An exposed tryptophan, a proline and a methionine offer a binder nonpolar surface to cover, but here they lie among charged side chains and backbone groups that need either water or a polar partner. The problem is to bury the first kind of surface without stranding the second. The target is a thioredoxin-like fold domain-containing protein from Chaetocerotophycidae, and the binder is an 80-residue minibinder. All structures here are predicted, and every binding outcome is computed from them rather than measured.

Target sequence: MKLGALFPSLSKPLASSRLLGLYYASSWCPDCTPITPALGRVYAAQSPSDEGIKELEIVYVSSDRSAEQMADSMQKTHGPWQSIPYENVDERSSLKCHFGVCAGMEASALGLTGGKRKFGIPTLIILDCATEEILTMDGVADVMKSSDGTGVIAGWIGALPN

Starting binder: SPEEEEIEELLDEFLGYESDFSPEDDEELRELAREGRELAARAREIAGSPGAREELRRIARELRELLERRKRRFDEYLAQ

Folding the sequences together gives this model.
């Protein structure tokens, strides 16, 4: 089934972008602190839209502890990307289960114990919007290799299968 | 066994909290992690032994209490 049908918040990003970044993180996570602004630099470095299609859209999948905490941190530390609404608990939980990614403290409540949680936070999944295939589960590493955010998106686009 | 399965589930949850954040400057969180590892080692030592069921139940009860203390202290730490 198409990701946009399973996850309504992803429908427009998938239709209007070449790459979709699913950013699993939280404001309380110390490991996320340097990553969020680095991702902001990558997002800001993308080329202008071409015929209404962006190179990259990011959708934040929050593990924050409240809507207020999420909103405050996004305002202060995130780029101007999208998010799954905090109050849409079902969609946030389903996205975490679908890709096996969540904070460790969430694993039991999400049924991801016993090795079912594949990755913790922060995790950045990069998807090819045309095929919905995963390009990498290790987007954080790619982001952190660039000091000014340049070159990262081009590298991901160059890895796409035509 | 049911007791061993419960202990494994409790340890998975406990380790999940450790994987997120274990602040070096909070002695209580560090001590709770050590206590959890000791209970896990004890459970592993007696697993499968005749008569281990009662001891495993006691270990599981201690892990449940330890996990609740960990959750509470972690929440307090983040609220500071």
């Amino acid at each position: 089934m198409k990701l946009g049908a399973l996850f309504p918040s992803l429908s427009k990003p998938l239709a209007s972008s070449r790459l979709l970044g699913l950013y699993y993180a939280s404001s309380w996570c110390p490991d996320c602190t340097p990553i969020t602004p680095a991702l902001g630099r990558v997002y800001a470095a993308q080329s202008p839209s071409d015929e209404g299609i962006k190179e990259l859209e990011i959708v934040y999948v929050s593990s924050d502890r409240s809507a207020e905490q999420m909103a405050d941190s996004m305002q202060k530390t995130h780029g101007p990307w999208q998010s799954i609404p905090y109050e849409n608990v079902d969609e946030r939980s389903s996205l975490k289960c679908h890709f096996g990614v969540c904070a460790g403290m969430e694993a039991s409540a999400l049924g991801l114990t016993g090795g079912k949680r594949k990755f913790g936070i922060p995790t950045l999944i990069i998807l090819d919007c045309a095929t919905e295939e995963i390009l990498t589960m290790d987007g954080v590493a790619d982001v952190m290799k660039s000091s000014d955010g340049t070159g990262v998106i081009a590298g991901w686009i160059g890895a796409l299968p035509n | 066994s049911p007791e061993e399965e419960e202990i494994e589930e409790l340890l998975d949850e406990f380790l999940g909290y450790e994987s997120d954040f274990s602040p070096e400057d909070d002695e209580e969180l560090r001590e709770l992690a050590r206590e959890g590892r000791e209970l896990a080692a004890r459970a592993r030592e007696i697993a499968g032994s005749p008569g281990a069921r009662e001891e495993l139940r006691r270990i599981a009860r201690e892990l449940r209490e330890l996990l609740e203390r960990r959750k509470r202290r972690f929440d307090e730490y983040l609220a500071q």

In binder helix 1, Asp12 meets target Thr113 and Gly114, Glu13 meets Ser108, Tyr17 meets Met105, and Ser19 hydrogen-bonds to Arg117. In the following loop, Asp20 lies against target Trp28, Ala103 and Gly104 and hydrogen-bonds to the backbone of Gly104 and Met105, while Phe21 rests on Pro30. From helix 3, Phe74 reaches target Met105, Asp75 forms a salt bridge with Arg65, and Leu78 touches Trp28. Each trial edits the incumbent, the best design so far, and is compared with it.

Trial 1 is F21I, and the variant's predicted affinity for the target decreases. The binder's loop trades the flat ring that rests on target Pro30 for a smaller, branched side chain, and no reliable bound arrangement emerges. Rings stack well on proline, so that contact may matter in this loop.

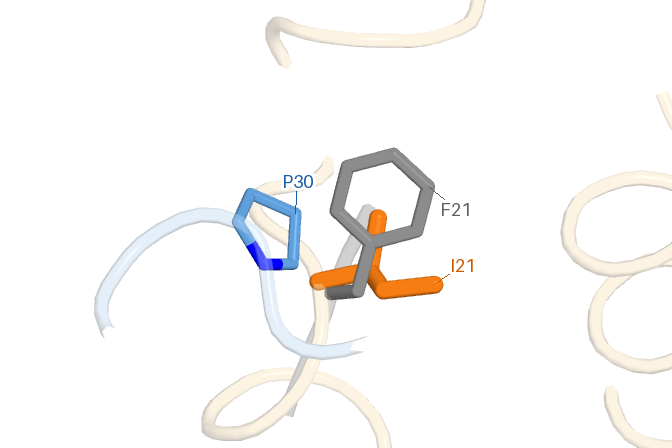
F21I beside target Pro30, with the old side chain in gray, the new one in orange and the target's residues in blue. Each close-up shows one of several predicted models, with close polar atoms joined by dashes; the text goes by what most predictions agree on, which may be fewer bonds.

Trial 2, S22I, is a keeper, predicted to bind better. Neither serine nor isoleucine at this loop position holds a steady target contact. Elsewhere, binder Asp20 gains packing against target Met105 and Leu78 reaches Gln69, while Asp12 loses its hydrogen bond to the Gly114 backbone. The bulkier residue perhaps changes how the loop settles. S22I is carried forward.

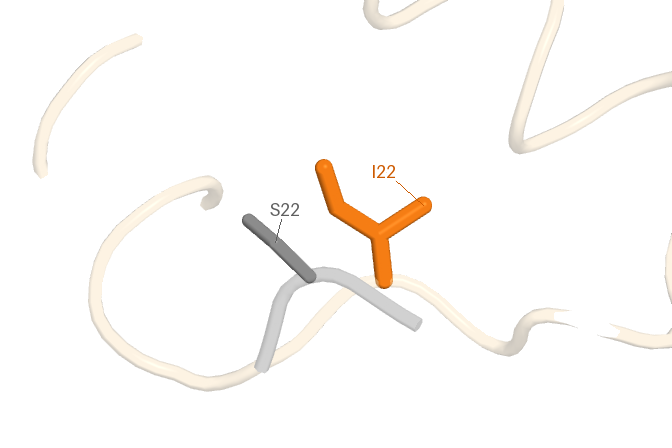
S22I, with no target residue near enough to draw.

Trial 3 is D12Q+F74K, which appears to disfavor binding strongly in the prediction. In the incumbent, binder Asp12 touches target Thr113 and Phe74 covers Trp28 and Met105; the variant has no dependable placement. Putting a charged lysine against that nonpolar patch is a plausible cost, but the two edits cannot be separated.

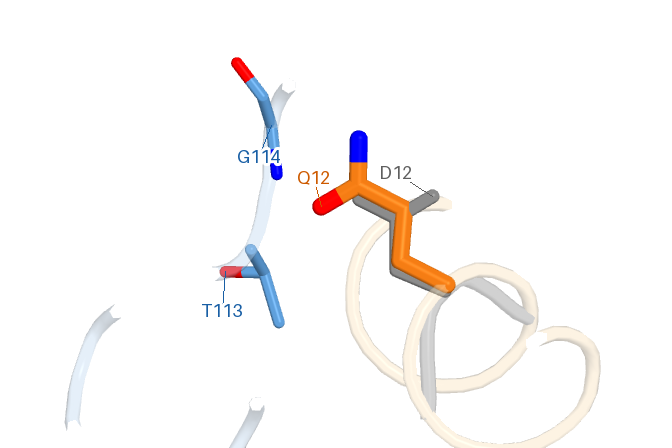
D12Q near target Thr113 and Gly114, with the variant laid onto the earlier design's pose.

Trial 4 repeats F21I, now alongside Ile22, and predicted affinity falls sharply. Binder Phe21 here spans target Trp28 and Pro30, whereas the isoleucine variant again cannot be placed with confidence. In this setting, the smaller side chain seems unable to stand in for the ring.

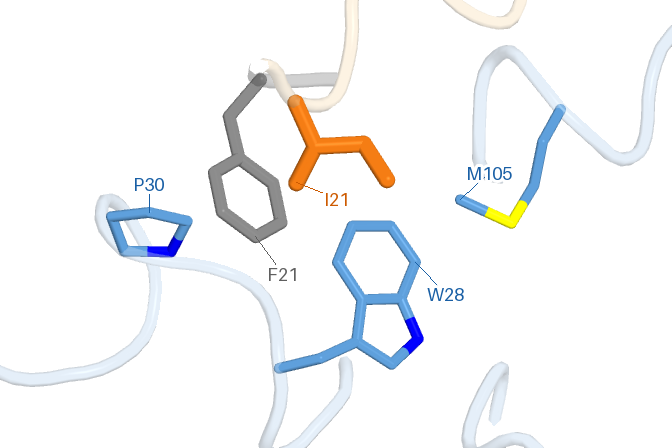
F21I with target Trp28, Pro30 and Met105.

Trial 5, E6Q+E24A, is one to drop, as it is predicted to bind worse. Binder position 6 in helix 1 and position 24 in the loop make no steady target contact before or after. The pair removes negative charge, but the contacts do not explain the decline.

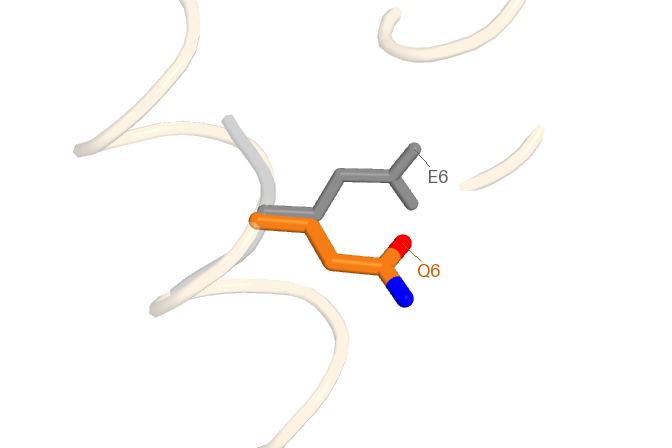
E6Q, with no target residue within drawing range.

Trial 6 is F21Y+L78A, which together appear to weigh heavily against modelled binding. Tyrosine adds a hydroxyl to the binder ring lying on target Trp28 and Pro30. Alanine removes most of the helix 3 side chain that touches Trp28, Arg65 and Gln69. The variant's position becomes uncertain, and either an ill-fitting hydroxyl or lost packing could be responsible.

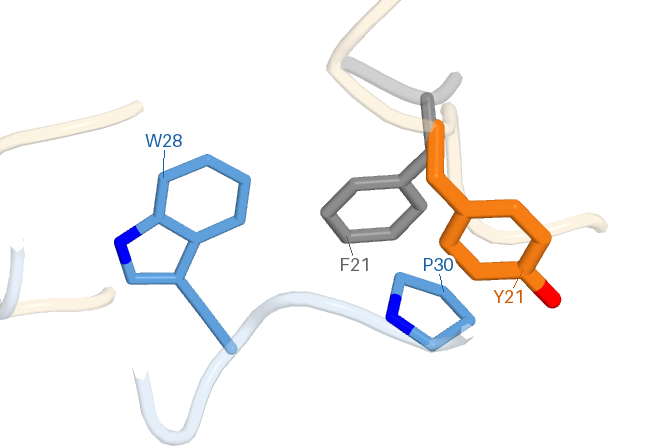
F21Y by target Trp28 and Pro30, with the variant superimposed on the earlier design's pose.

Trial 7 is E13R, and the computed affinity decreases. Both side chains lie against target Ser108 from binder helix 1, so the contact survives while the charge reverses. Since the site includes target Arg117 and Arg65, added positive charge may be unwelcome, although no specific repulsion is evident.

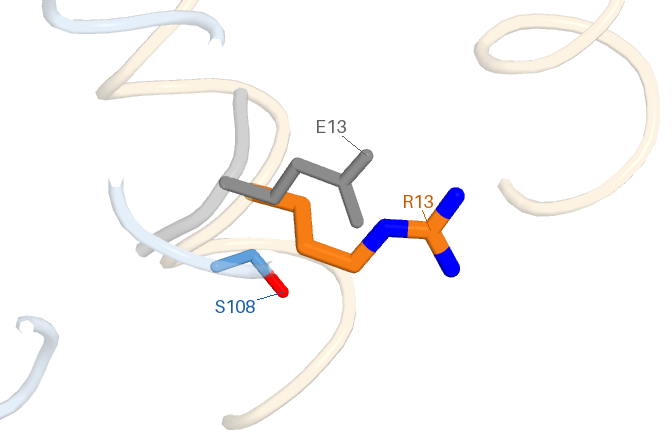
E13R next to target Ser108.

Trial 8, L15E+F21I+E24A, is a keeper, predicted to bind far better. Binder position 21 shifts from target Trp28 and Pro30 to Pro30 and Asp31. Binder Ile22 now settles on Trp28, and Phe74 gains Arg65. Position 15 in helix 1 and position 24 in the loop have no steady target contact in either form.

F21I alone has lowered predicted binding twice, so its effect evidently depends on its companions. One reading is that they let the loop rearrange, with Ile22 taking over the tryptophan from Phe21. No single edit can claim the gain, and all three are carried forward.

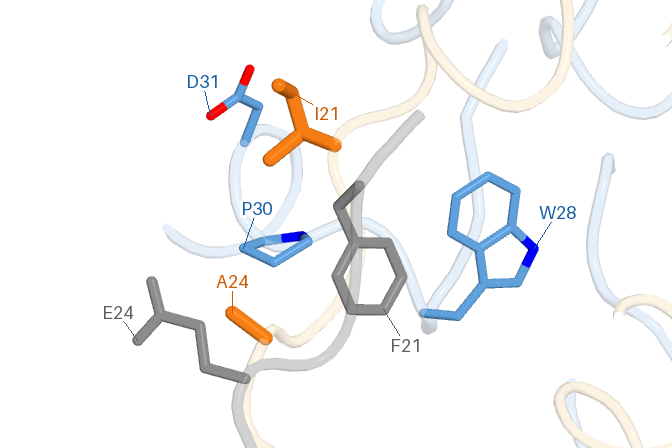
F21I and E24A with target Trp28, Pro30 and Asp31.

Trial 9 is E6Q+R70M, a pair that appears strongly unfavorable for predicted binding. Neither binder position holds a steady target contact, before or after. Yet Ile21 loses target Pro30 and Asp31, and Ile22 loses Trp28, which suggests that the loop's fit is sensitive to changes outside the interface.

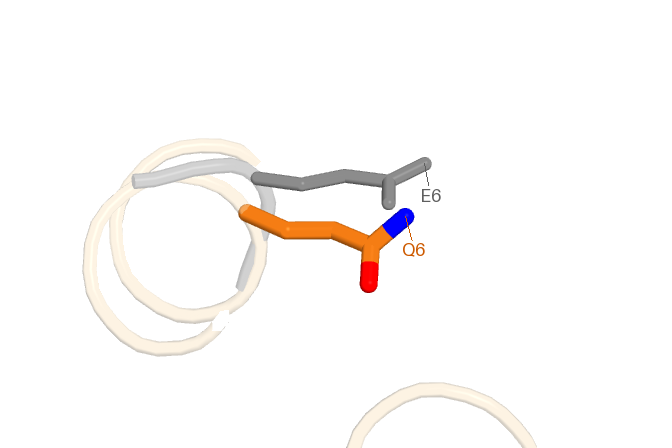
E6Q, with no target residue close enough to show.

Trial 10 is F74L, and expected affinity drops steeply. Binder Phe74 bridges target Trp28, Arg65 and Met105, and with leucine no convincing complex forms. Leucine is also hydrophobic, so the likely requirement is the ring's reach and flat face, which suit tryptophan, methionine and arginine alike.

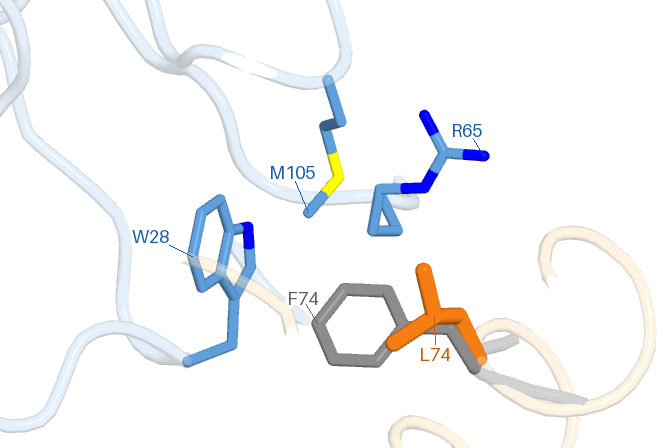
F74L among target Trp28, Arg65 and Met105, with the variant overlaid on the earlier design's pose.

Trial 11, R70M alone, is one to drop, with much weaker predicted binding. This helix 3 position has no steady target contact as either residue. Binder Ile21 and Ile22 lose the same contacts as in trial 9, while Pro23 picks up target Asp31. R70M is therefore enough to disturb the modelled loop, perhaps because Arg70 supports it from within the binder.

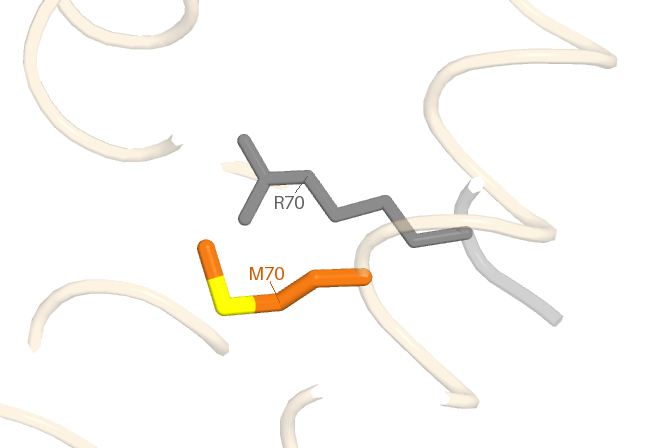
R70M, with no target residue nearby to draw.

Trial 12 is G51E, which taken on its own appears to disfavor modelled binding severely. Binder Gly51 sits in a loop without steady target contact, yet the variant has no trustworthy bound position. The contacts offer no explanation, though glycine permits backbone angles that a tight turn may need.

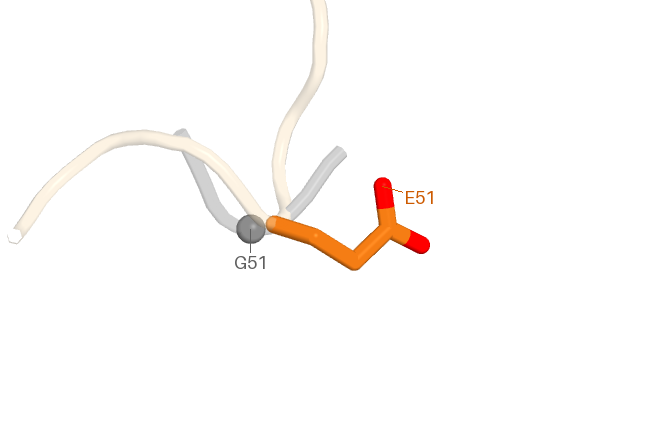
G51E, with the variant laid onto the earlier design's pose and no target residue in range.

Trial 13 is S19G, and predicted affinity decreases greatly. Binder Ser19, at the end of helix 1, hydrogen-bonds to target Arg117, and the glycine variant cannot be reliably positioned. Glycine both removes the hydroxyl and loosens the backbone just ahead of Asp20, either of which could matter.

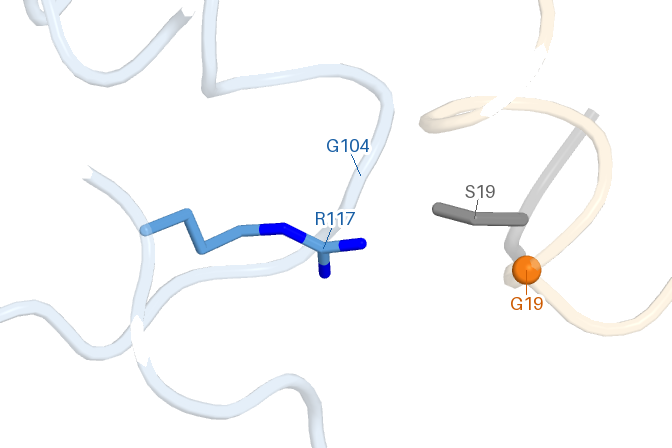
S19G near target Gly104 and Arg117.

Trial 14, I21V+K71R, is a keeper, expected to bind better. Binder Val21 retains target Pro30 and Asp31 with a smaller side chain. In helix 3, Lys71 sits close to the like-charged target Arg65, whereas Arg71 only grazes it. The charge stays positive, so any relief presumably comes from placement. Neither edit is isolated, and both are carried forward.

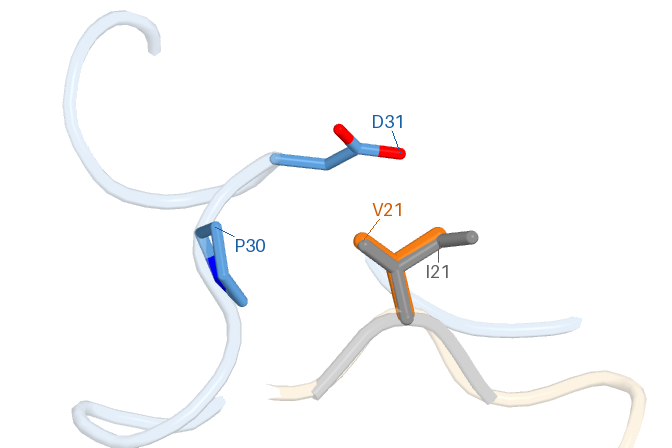
I21V against target Pro30 and Asp31.

Trial 15 is V21F+A24K+R71K, which as a set appears to weaken predicted binding greatly. Binder Phe21 returns to target Trp28 and Pro30, giving up Asp31, while Ile22 loses Trp28 and Pro23 loses Pro30. Lys71 again approaches target Arg65, and position 24 still makes no steady contact. The ring may displace its loop neighbors, although either lysine could also contribute.

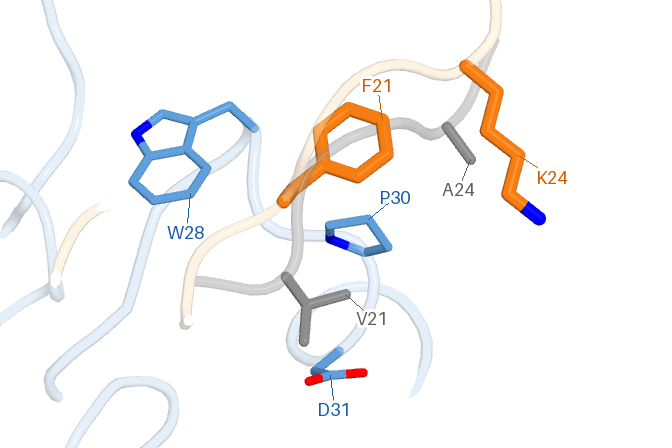
V21F and A24K with target Trp28, Pro30 and Asp31.

Trial 16 is V21F+G51E+D75E, and computed affinity falls a long way. The edits enlarge the binder residue on target Pro30 and Asp31, replace the loop glycine, and lengthen the acid paired with target Arg65. No credible complex results. G51E alone has already had that effect, so little can be concluded about D75E.

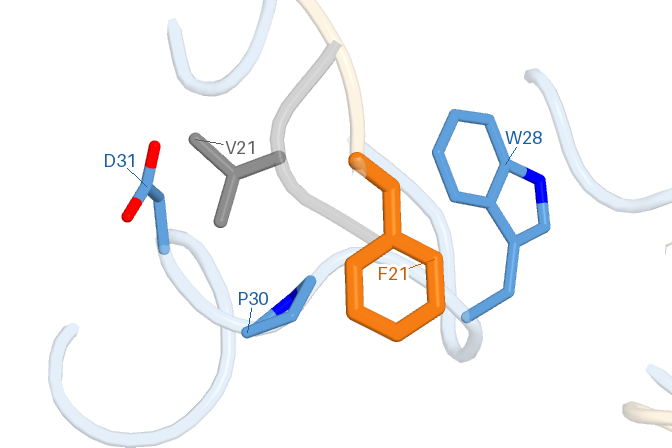
V21F beside target Trp28, Pro30 and Asp31.

Trial 17, D12Q+P23M+F74Y, is one to drop, predicted to bind far worse. Binder Asp12 touches target Thr113, Pro23 rests on Pro30, and Phe74 covers Trp28, Arg65 and Met105; the variant lacks a well-defined placement. Losing proline's rigidity or burying a hydroxyl could each be costly, and D12Q may add to the loss.

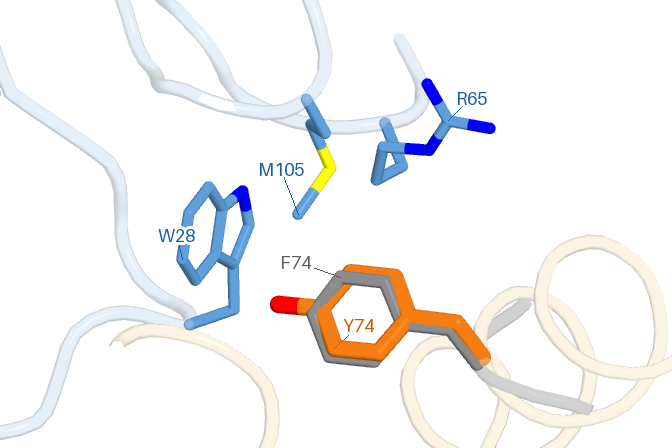
F74Y with target Trp28, Arg65 and Met105, the variant being superimposed on the earlier design's pose.

The best design is the one from trial 14, carrying L15E+F21V+S22I+E24A+K71R relative to the start. It is predicted to bind far better than the starting binder, with a confidently modelled interface.

Final binder: SPEEEEIEELLDEFEGYESDVIPADDEELRELAREGRELAARAREIAGSPGAREELRRIARELRELLERRRRRFDEYLAQ

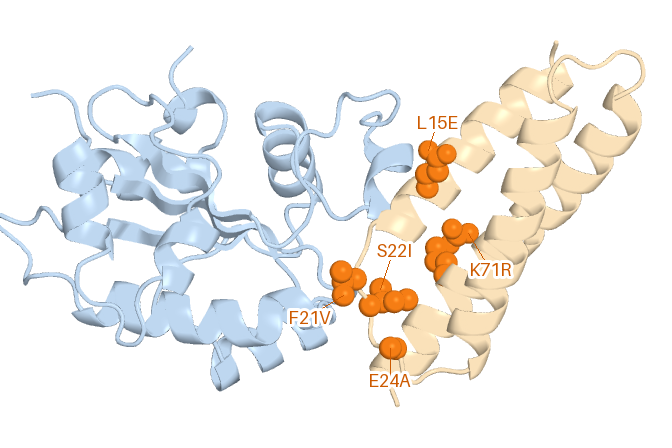
The whole final complex, with the target in pale blue, the binder in pale orange and side chains that differ from the start as orange spheres.

The predictions favor a binder that covers target Trp28 and Pro30 with several cooperating nonpolar side chains. In the loop, that means a small branched residue at 21, isoleucine at 22 and proline at 23, with the preference at 21 holding only alongside the edits at 15 and 24. Helix 3 contributes phenylalanine at 74 and leucine at 78, while Tyr17 lies on target Met105.

Around this patch, the favored design keeps polar partners: Ser19 for target Arg117, Asp20 for the Gly104 and Met105 backbone, Asp75 for Arg65, and Asp12 and Glu13 beside Thr113 and Ser108. Tyr17 and Asp20 are never varied, and Asp12, Pro23, Asp75 and Leu78 change only in combinations, so their roles rest mainly on modelled contacts.

The predictions argue against leucine at 74, glycine at 19, arginine at 13 and, more tentatively, a lysine close to target Arg65 or a ring restored to the rearranged loop. They also favor keeping binder Gly51 and Arg70, even though neither holds a steady contact with the target.